Student: What surface does this nanobody cover on its target, the archaeal Holliday junction resolvase Hjc?

Tutor: A mostly helical face, where exposed aromatic side chains lie beside charged ones. All structures and binding effects here are computed estimates, untested by experiment.

Student: These are the sequences, numbered consecutively along each chain rather than by an antibody scheme.

Target: MATNRKIGNSFETEFCELLFQHGFWCHNMAQNAAGQPADVIAVKGKTAYLIDCKVCSNNRFPLSRVEENQHFAMETWKACGNGEGWFALKVEDEIIMIPHFSMVALSYEKSALNLTDIREYGTPLERWLKKC

Starting binder: QVQLQESGGGLVQAGGSLRVSCAASGRYQDDQIMAWFRQAPGKEREFLAAMSDEERTLYGDSVRGRFTISRDYAKNSVDLQLDGLRPEDTAVYYCAAIIPDPTQHGPFIPVYWGQGTQVTVSS

Modelled complex:
Amino acid sequence: MATNRKIGNSFETEFCELLFQHGFWCHNMAQNAAGQPADVIAVKGKTAYLIDCKVCSNNRFPLSRVEENQHFAMETWKACGNGEGWFALKVEDEIIMIPHFSMVALSYEKSALNLTDIREYGTPLERWLKKC
Amino acid sequence: QVQLQESGGGLVQAGGSLRVSCAASGRYQDDQIMAWFRQAPGKEREFLAAMSDEERTLYGDSVRGRFTISRDYAKNSVDLQLDGLRPEDTAVYYCAAIIPDPTQHGPFIPVYWGQGTQVTVSS
Repeated sequence: MATNRKIGNSFETEFCELLFQHGFWCHNMAQNAAGQPADVIAVKGKTAYLIDCKVCSNNRFPLSRVEENQHFAMETWKACGNGEGWFALKVEDEIIMIPHFSMVALSYEKSALNLTDIREYGTPLERWLKKC
Repeated sequence: QVQLQESGGGLVQAGGSLRVSCAASGRYQDDQIMAWFRQAPGKEREFLAAMSDEERTLYGDSVRGRFTISRDYAKNSVDLQLDGLRPEDTAVYYCAAIIPDPTQHGPFIPVYWGQGTQVTVSS
């Protein structure tokens, strides 16, 4: 049975376009099934990145939005010999990258990240891309 | 199973420094997170610092700038350097290993605790 995609871009689609413009190969997995553990696989220079995309309403990210299957996927990804998984947070007009490690550790201190937390513990996409 | 043993606690004067160490033994996962917590009498356990297997670090708001987490590969330990100690830092300091368990699903990730080491800061 054929599925129709929404007209217009989701954040995941726009994120993949940005990475592609910076020399990544990207695949947006979110288009195939509900409940996927991550949205994007991106590859550059033999390094693979597993990335989940989150839109942050009201400049706030409840840490419970990192779901069980996302924790499991990011841990398995790393256990298979890859680097850590990442979360791409769209907040206001910015995209900020937070590693899975930080989401786990902060959950022991906070229930949610406000905008100050996101900027403190995350890396703006432009700077993150330079490290890749 | 992971076994954790804290050491290095003791009595120290305000303004002083102390280093607490966490030796880990037993089975490990290569991707485990090592963390330090503390618990003062009558208070909830408080997160202090964490370190990934790749030495990424993160500090709790109350201790940033005063406490430093580091790994000692010769001792296979994760240490917390406590500088600028104040009487309110008096607590039992616990080492923890946060080890993802792919067979357990939920909002929690298993945590293994050490027995704790007492740090007492006198005025």

Each trial is compared with the parent, the best design so far. What does the first edit, Q32M in CDR1, do?

Tutor: Predicted affinity falls. Neither glutamine nor methionine holds a steady contact with Hjc. The neighboring binder residue I33 loses target V104, so the cost may be indirect.

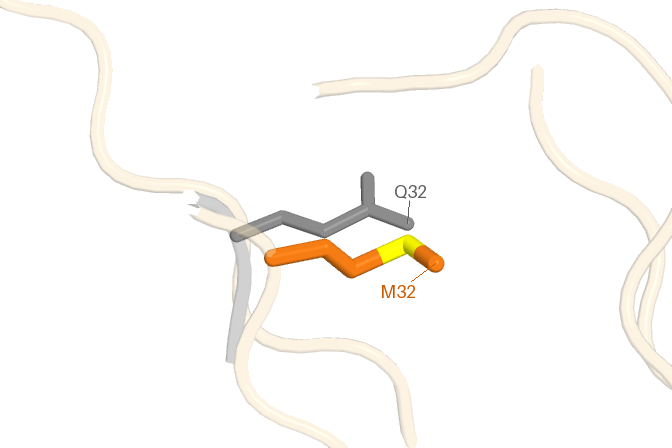
Q32M, with the old side chain gray and the new one orange; target residues, blue in these close-ups, are too distant to appear. In every panel, a dashed line is a polar contact in that particular model; the text follows the consensus of the predictions, so the two can differ.

Student: What about A50S in CDR2 together with H105W in CDR3?

Tutor: The pair underperforms badly in silico. In the parent, A50 rests against target F101 and H105 grazes target E68. The variant cannot be placed reliably, so I can't say whether the added hydroxyl, the larger ring or both are responsible.

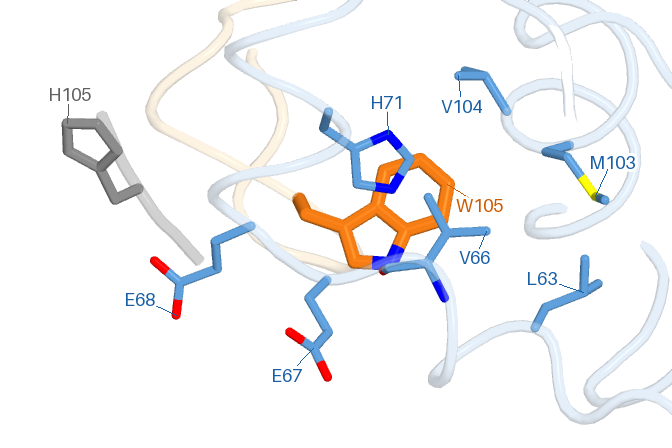
H105W, laid onto the parent's pose, near target E67, E68, H71 and V104.

Student: And I109L, in CDR3?

Tutor: It is expected to enhance affinity and enters the parent. Isoleucine contacts target V104 and makes a backbone hydrogen bond to target Y108, whereas leucine only brushes E75 and Y108. Binder Y59 gains a backbone hydrogen bond to target Y121, but it does so with Q32M too, so the contacts don't readily explain the gain.

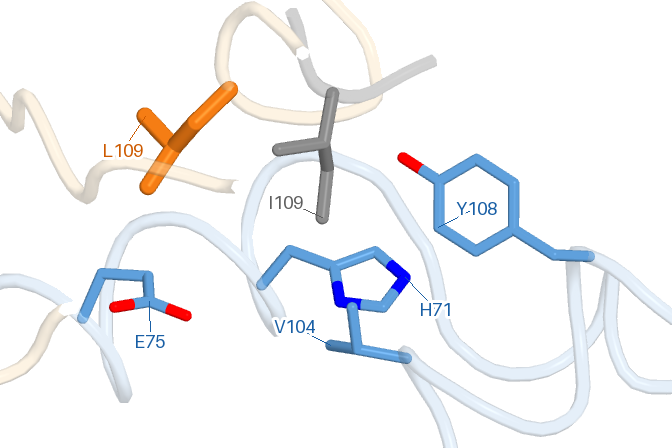
I109L among target H71, E75, V104 and Y108.

Student: How does A50F fare?

Tutor: It is computed to be strongly unfavorable. Alanine's methyl group meets target F101, while the phenylalanine variant has no dependable binding arrangement. I infer that there is too little room for another ring here.

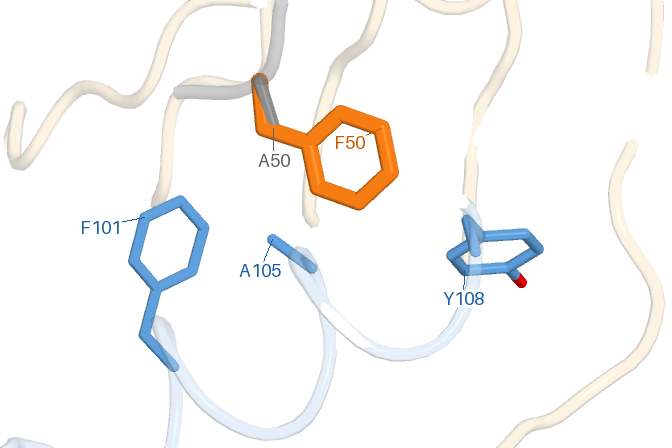
A50F beside target F101, A105 and Y108.

Student: What happens with I98E, in CDR3?

Tutor: Predicted affinity rises, and the edit is kept. Isoleucine lies against target Y108, while glutamate hydrogen-bonds to it, plausibly because a carboxylate suits the tyrosine hydroxyl. CDR1 may contribute too: Q29, D31 and A35 gain contacts with target A79, K78 and Y108, respectively. Binder D53 loses its salt bridge to K78, but the acidic D31 and E54 no longer crowd the target's E75 and E84.

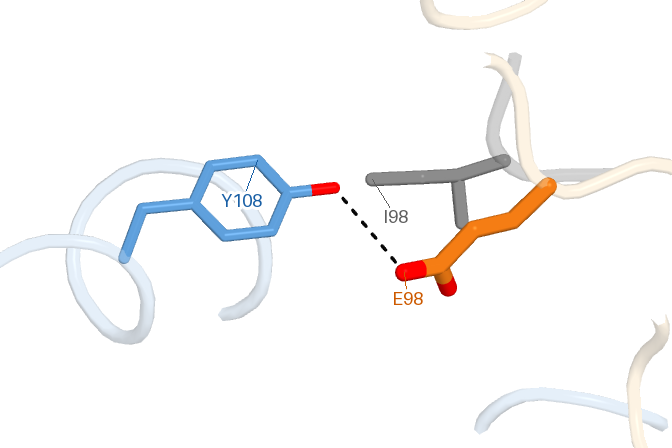
I98E and target Y108, with the old binder laid onto the new pose.

Student: And P107V, further along that loop?

Tutor: It underperforms the parent in silico. Proline sits against target N69, where valine makes no lasting contact, and binder L109 loses a backbone hydrogen bond to target E68. Proline's rigid ring may help hold this stretch in position.

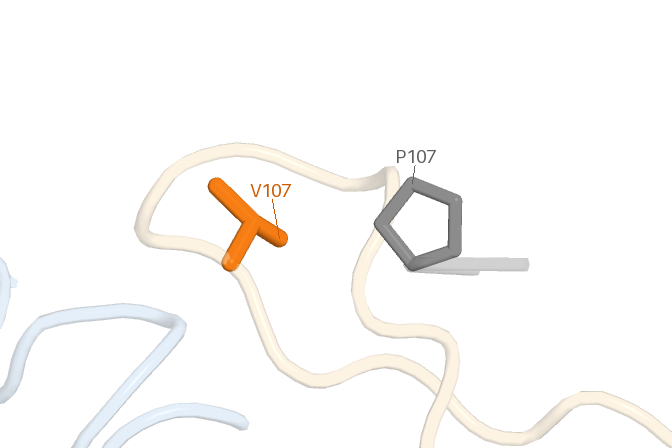
P107V, with the old binder laid onto the new pose and no target residue close enough to draw.

Student: What does S52T do in CDR2?

Tutor: Predicted affinity drops sharply. Serine touches target F101, but with threonine the complex is too uncertain to read contacts from. Threonine branches right next to the backbone, and that shape may fit poorly here.

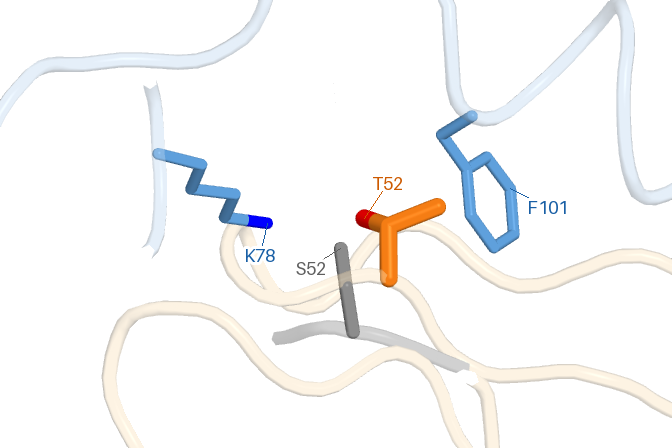
S52T, laid onto the parent's pose, near target K78 and F101.

Student: And E54D, in the same loop?

Tutor: It is expected to reduce affinity. Glutamate has no stable target contact in the parent. Aspartate forms a salt bridge with target K78, but also approaches the like-charged E84. The binder shifts, and its Q29 and D31 lose target A79 and K78. The new bridge apparently doesn't repay those costs.

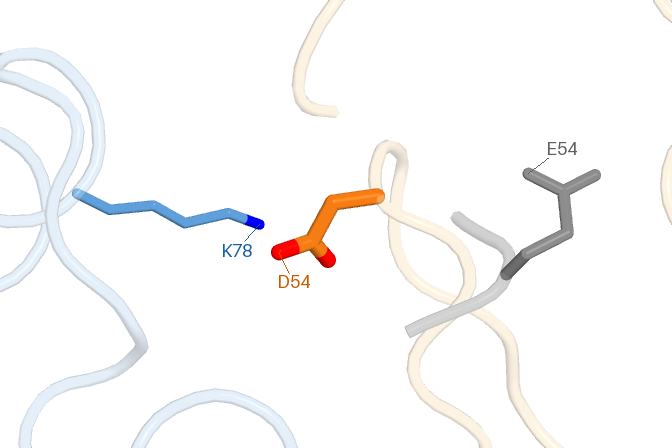
E54D and target K78, with the old binder laid onto the new pose.

Student: What about D31Y, in CDR1?

Tutor: Predicted affinity is about unchanged, so the parent stays. D31 touches target K78 and hydrogen-bonds to it through the backbone, while tyrosine finds no regular partner. Binder Q32 and D53 take up contact with K78 instead, which may offset this and other losses.

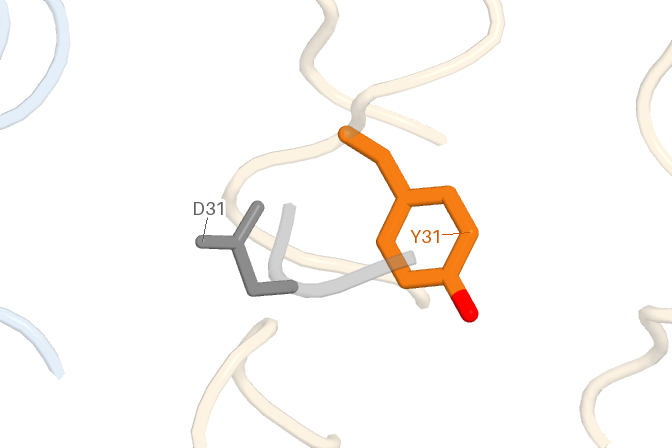
D31Y, with the old binder laid onto the new pose and no target residue within drawing range.

Student: How does P100N in CDR3 compare?

Tutor: It is computed to be unfavorable. Proline nestles against target F72, E75 and T76. Asparagine touches E75 and A79 and hydrogen-bonds to the E75 backbone, but gives up F72 and T76. Proline's compact, nonpolar ring seems the better match for this helix surface.

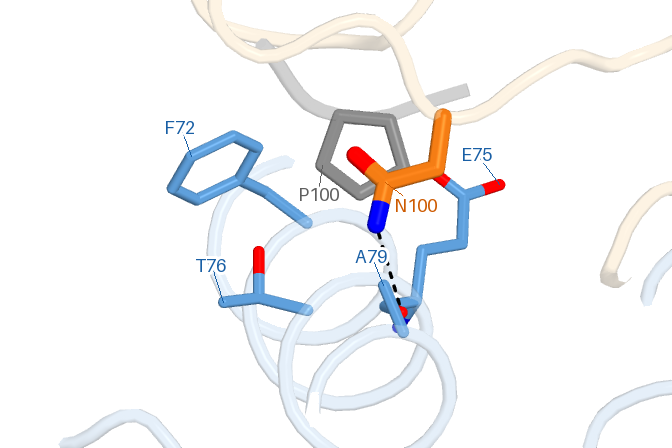
P100N with target F72, E75, T76 and A79.

Student: And I33Y in CDR1 combined with P100V?

Tutor: Together they underperform by a wide margin in silico. I33 contacts target F101 and V104, whereas tyrosine keeps F101 and trades V104 for K78. Valine, like asparagine before it, misses the F72 and T76 that proline reaches. Both edits forfeit nonpolar contacts, but their shares of the loss can't be separated.

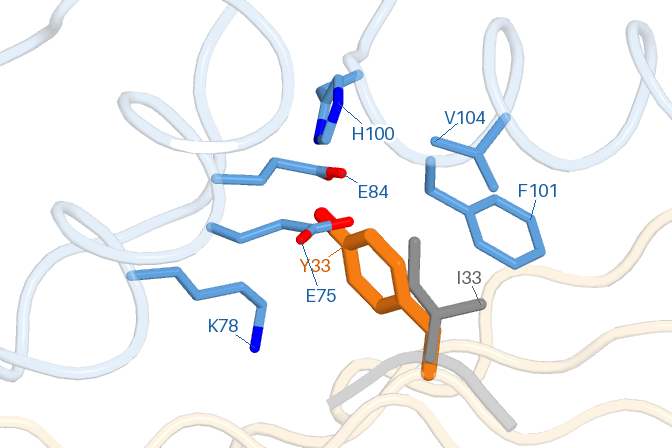
I33Y near target E75, K78, F101 and V104.

Student: What does R56I do in CDR2?

Tutor: It is expected to reduce affinity greatly. Arginine lies along target E84, P99 and F101 and forms a salt bridge with E84. The isoleucine variant has no trustworthy placement, perhaps because this side chain offers neither the reach nor the charge.

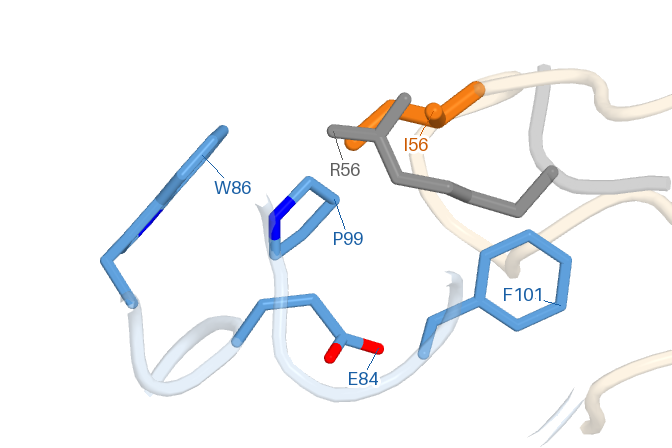
R56I near target E84, W86, P99 and F101.

Student: And histidine there, R56H?

Tutor: Predicted affinity falls, though less steeply. Histidine still touches target E84 and F101, but the salt bridge and the P99 contact disappear, and the binder shifts. Both replacements suggest that the site prefers a long, positively charged side chain.

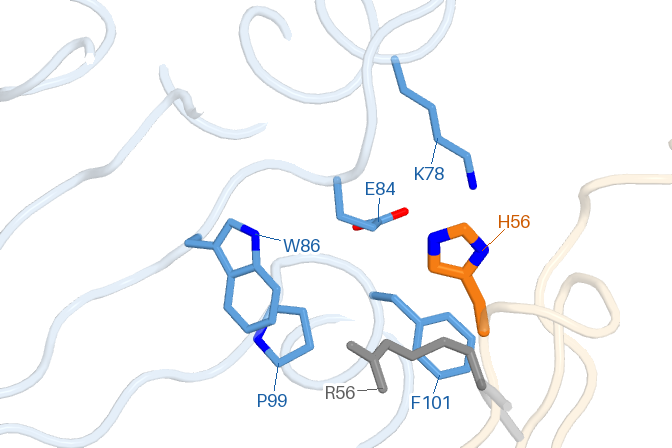
R56H near target K78, E84, P99 and F101.

Student: What about F108S, in the binder's CDR3?

Tutor: It is computed to be highly unfavorable. Phenylalanine only skims target E68 and F72, and serine just as lightly meets target H71, S107 and Y108. The binder moves, losing CDR1 contacts with target K78 and A79. Such faint direct contacts hardly explain the loss; the ring may instead support the loop's shape.

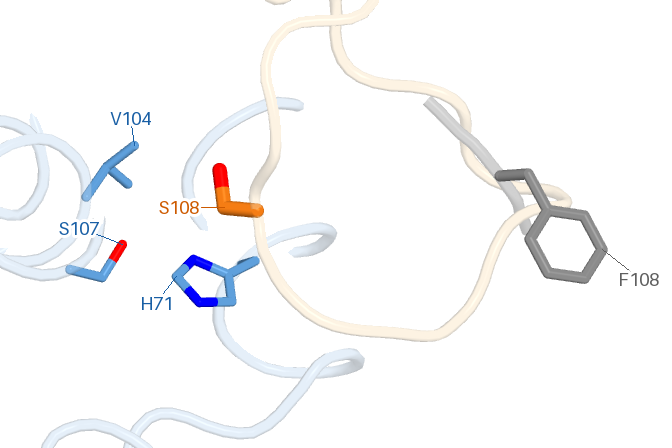
F108S near target H71, V104 and S107, with the old binder laid onto the new pose.

Student: And S52R with L58I, both in CDR2?

Tutor: The pair outperforms the parent in silico, and both edits are kept. Where serine touches only target F101, arginine also forms salt bridges with E75 and E84. It runs close to the positive K78, but binder D31 now forms a salt bridge with that lysine, possibly easing the repulsion. Unlike threonine, arginine is unbranched near the backbone and long enough to reach the acids. I58 retains leucine's contacts with target F101, A105, L106 and Y121 and adds S102. Neither edit is tried alone, so the credit belongs to the pair.

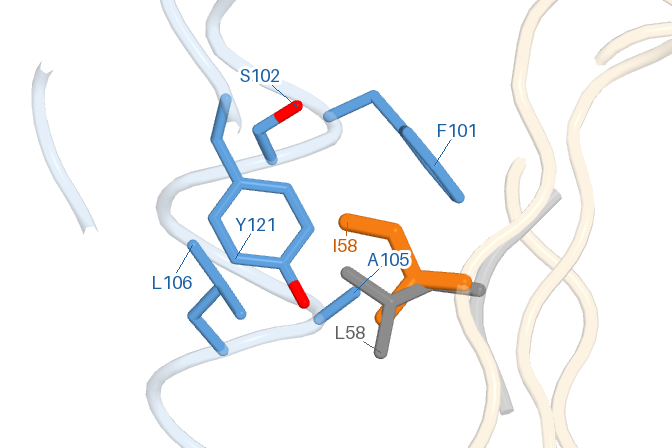
L58I against target F101, S102, A105, L106 and Y121.

Student: Which design is best overall?

Tutor: The one carrying S52R, L58I, I98E and I109L. It far outperforms the start in silico, and its interface is modeled with confidence.

Final binder: QVQLQESGGGLVQAGGSLRVSCAASGRYQDDQIMAWFRQAPGKEREFLAAMRDEERTIYGDSVRGRFTISRDYAKNSVDLQLDGLRPEDTAVYYCAAEIPDPTQHGPFLPVYWGQGTQVTVSS

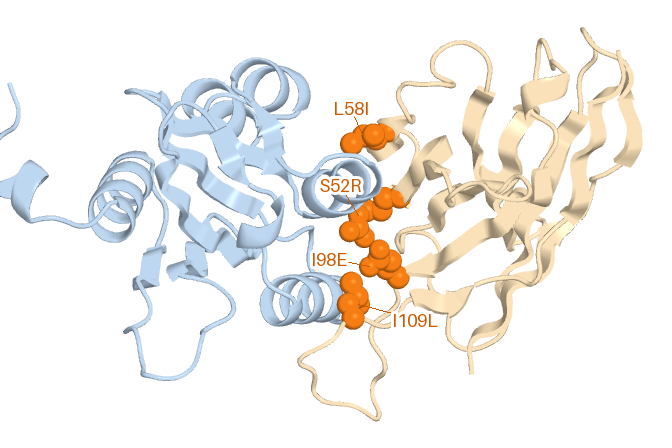
The final complex, with the target pale blue, the binder pale orange and the changed side chains as orange spheres.

Student: So what does this target want from a binder?

Tutor: The predictions favor nonpolar cover around target F101 and Y108, with matched charges alongside. Binder I33, a small A50 and an aliphatic residue at 58 surround F101. A35 and the framework's F37 and F47 cover Y108, and E98 supplies its hydrogen bond partner. The target's E75 and E84 suit long, positive side chains: R56, and R52 as tried with I58. In CDR3, the models prefer prolines at 100 and 107, phenylalanine at 108 and leucine at 109, along the target helix bearing N69 and F72.

They disfavor a bulky ring at binder position 50, threonine at 52, shorter uncharged residues at 56 and an acid brought close to target E84. A new hydrogen bond or salt bridge is no guarantee of a predicted gain when existing contacts are lost to make it.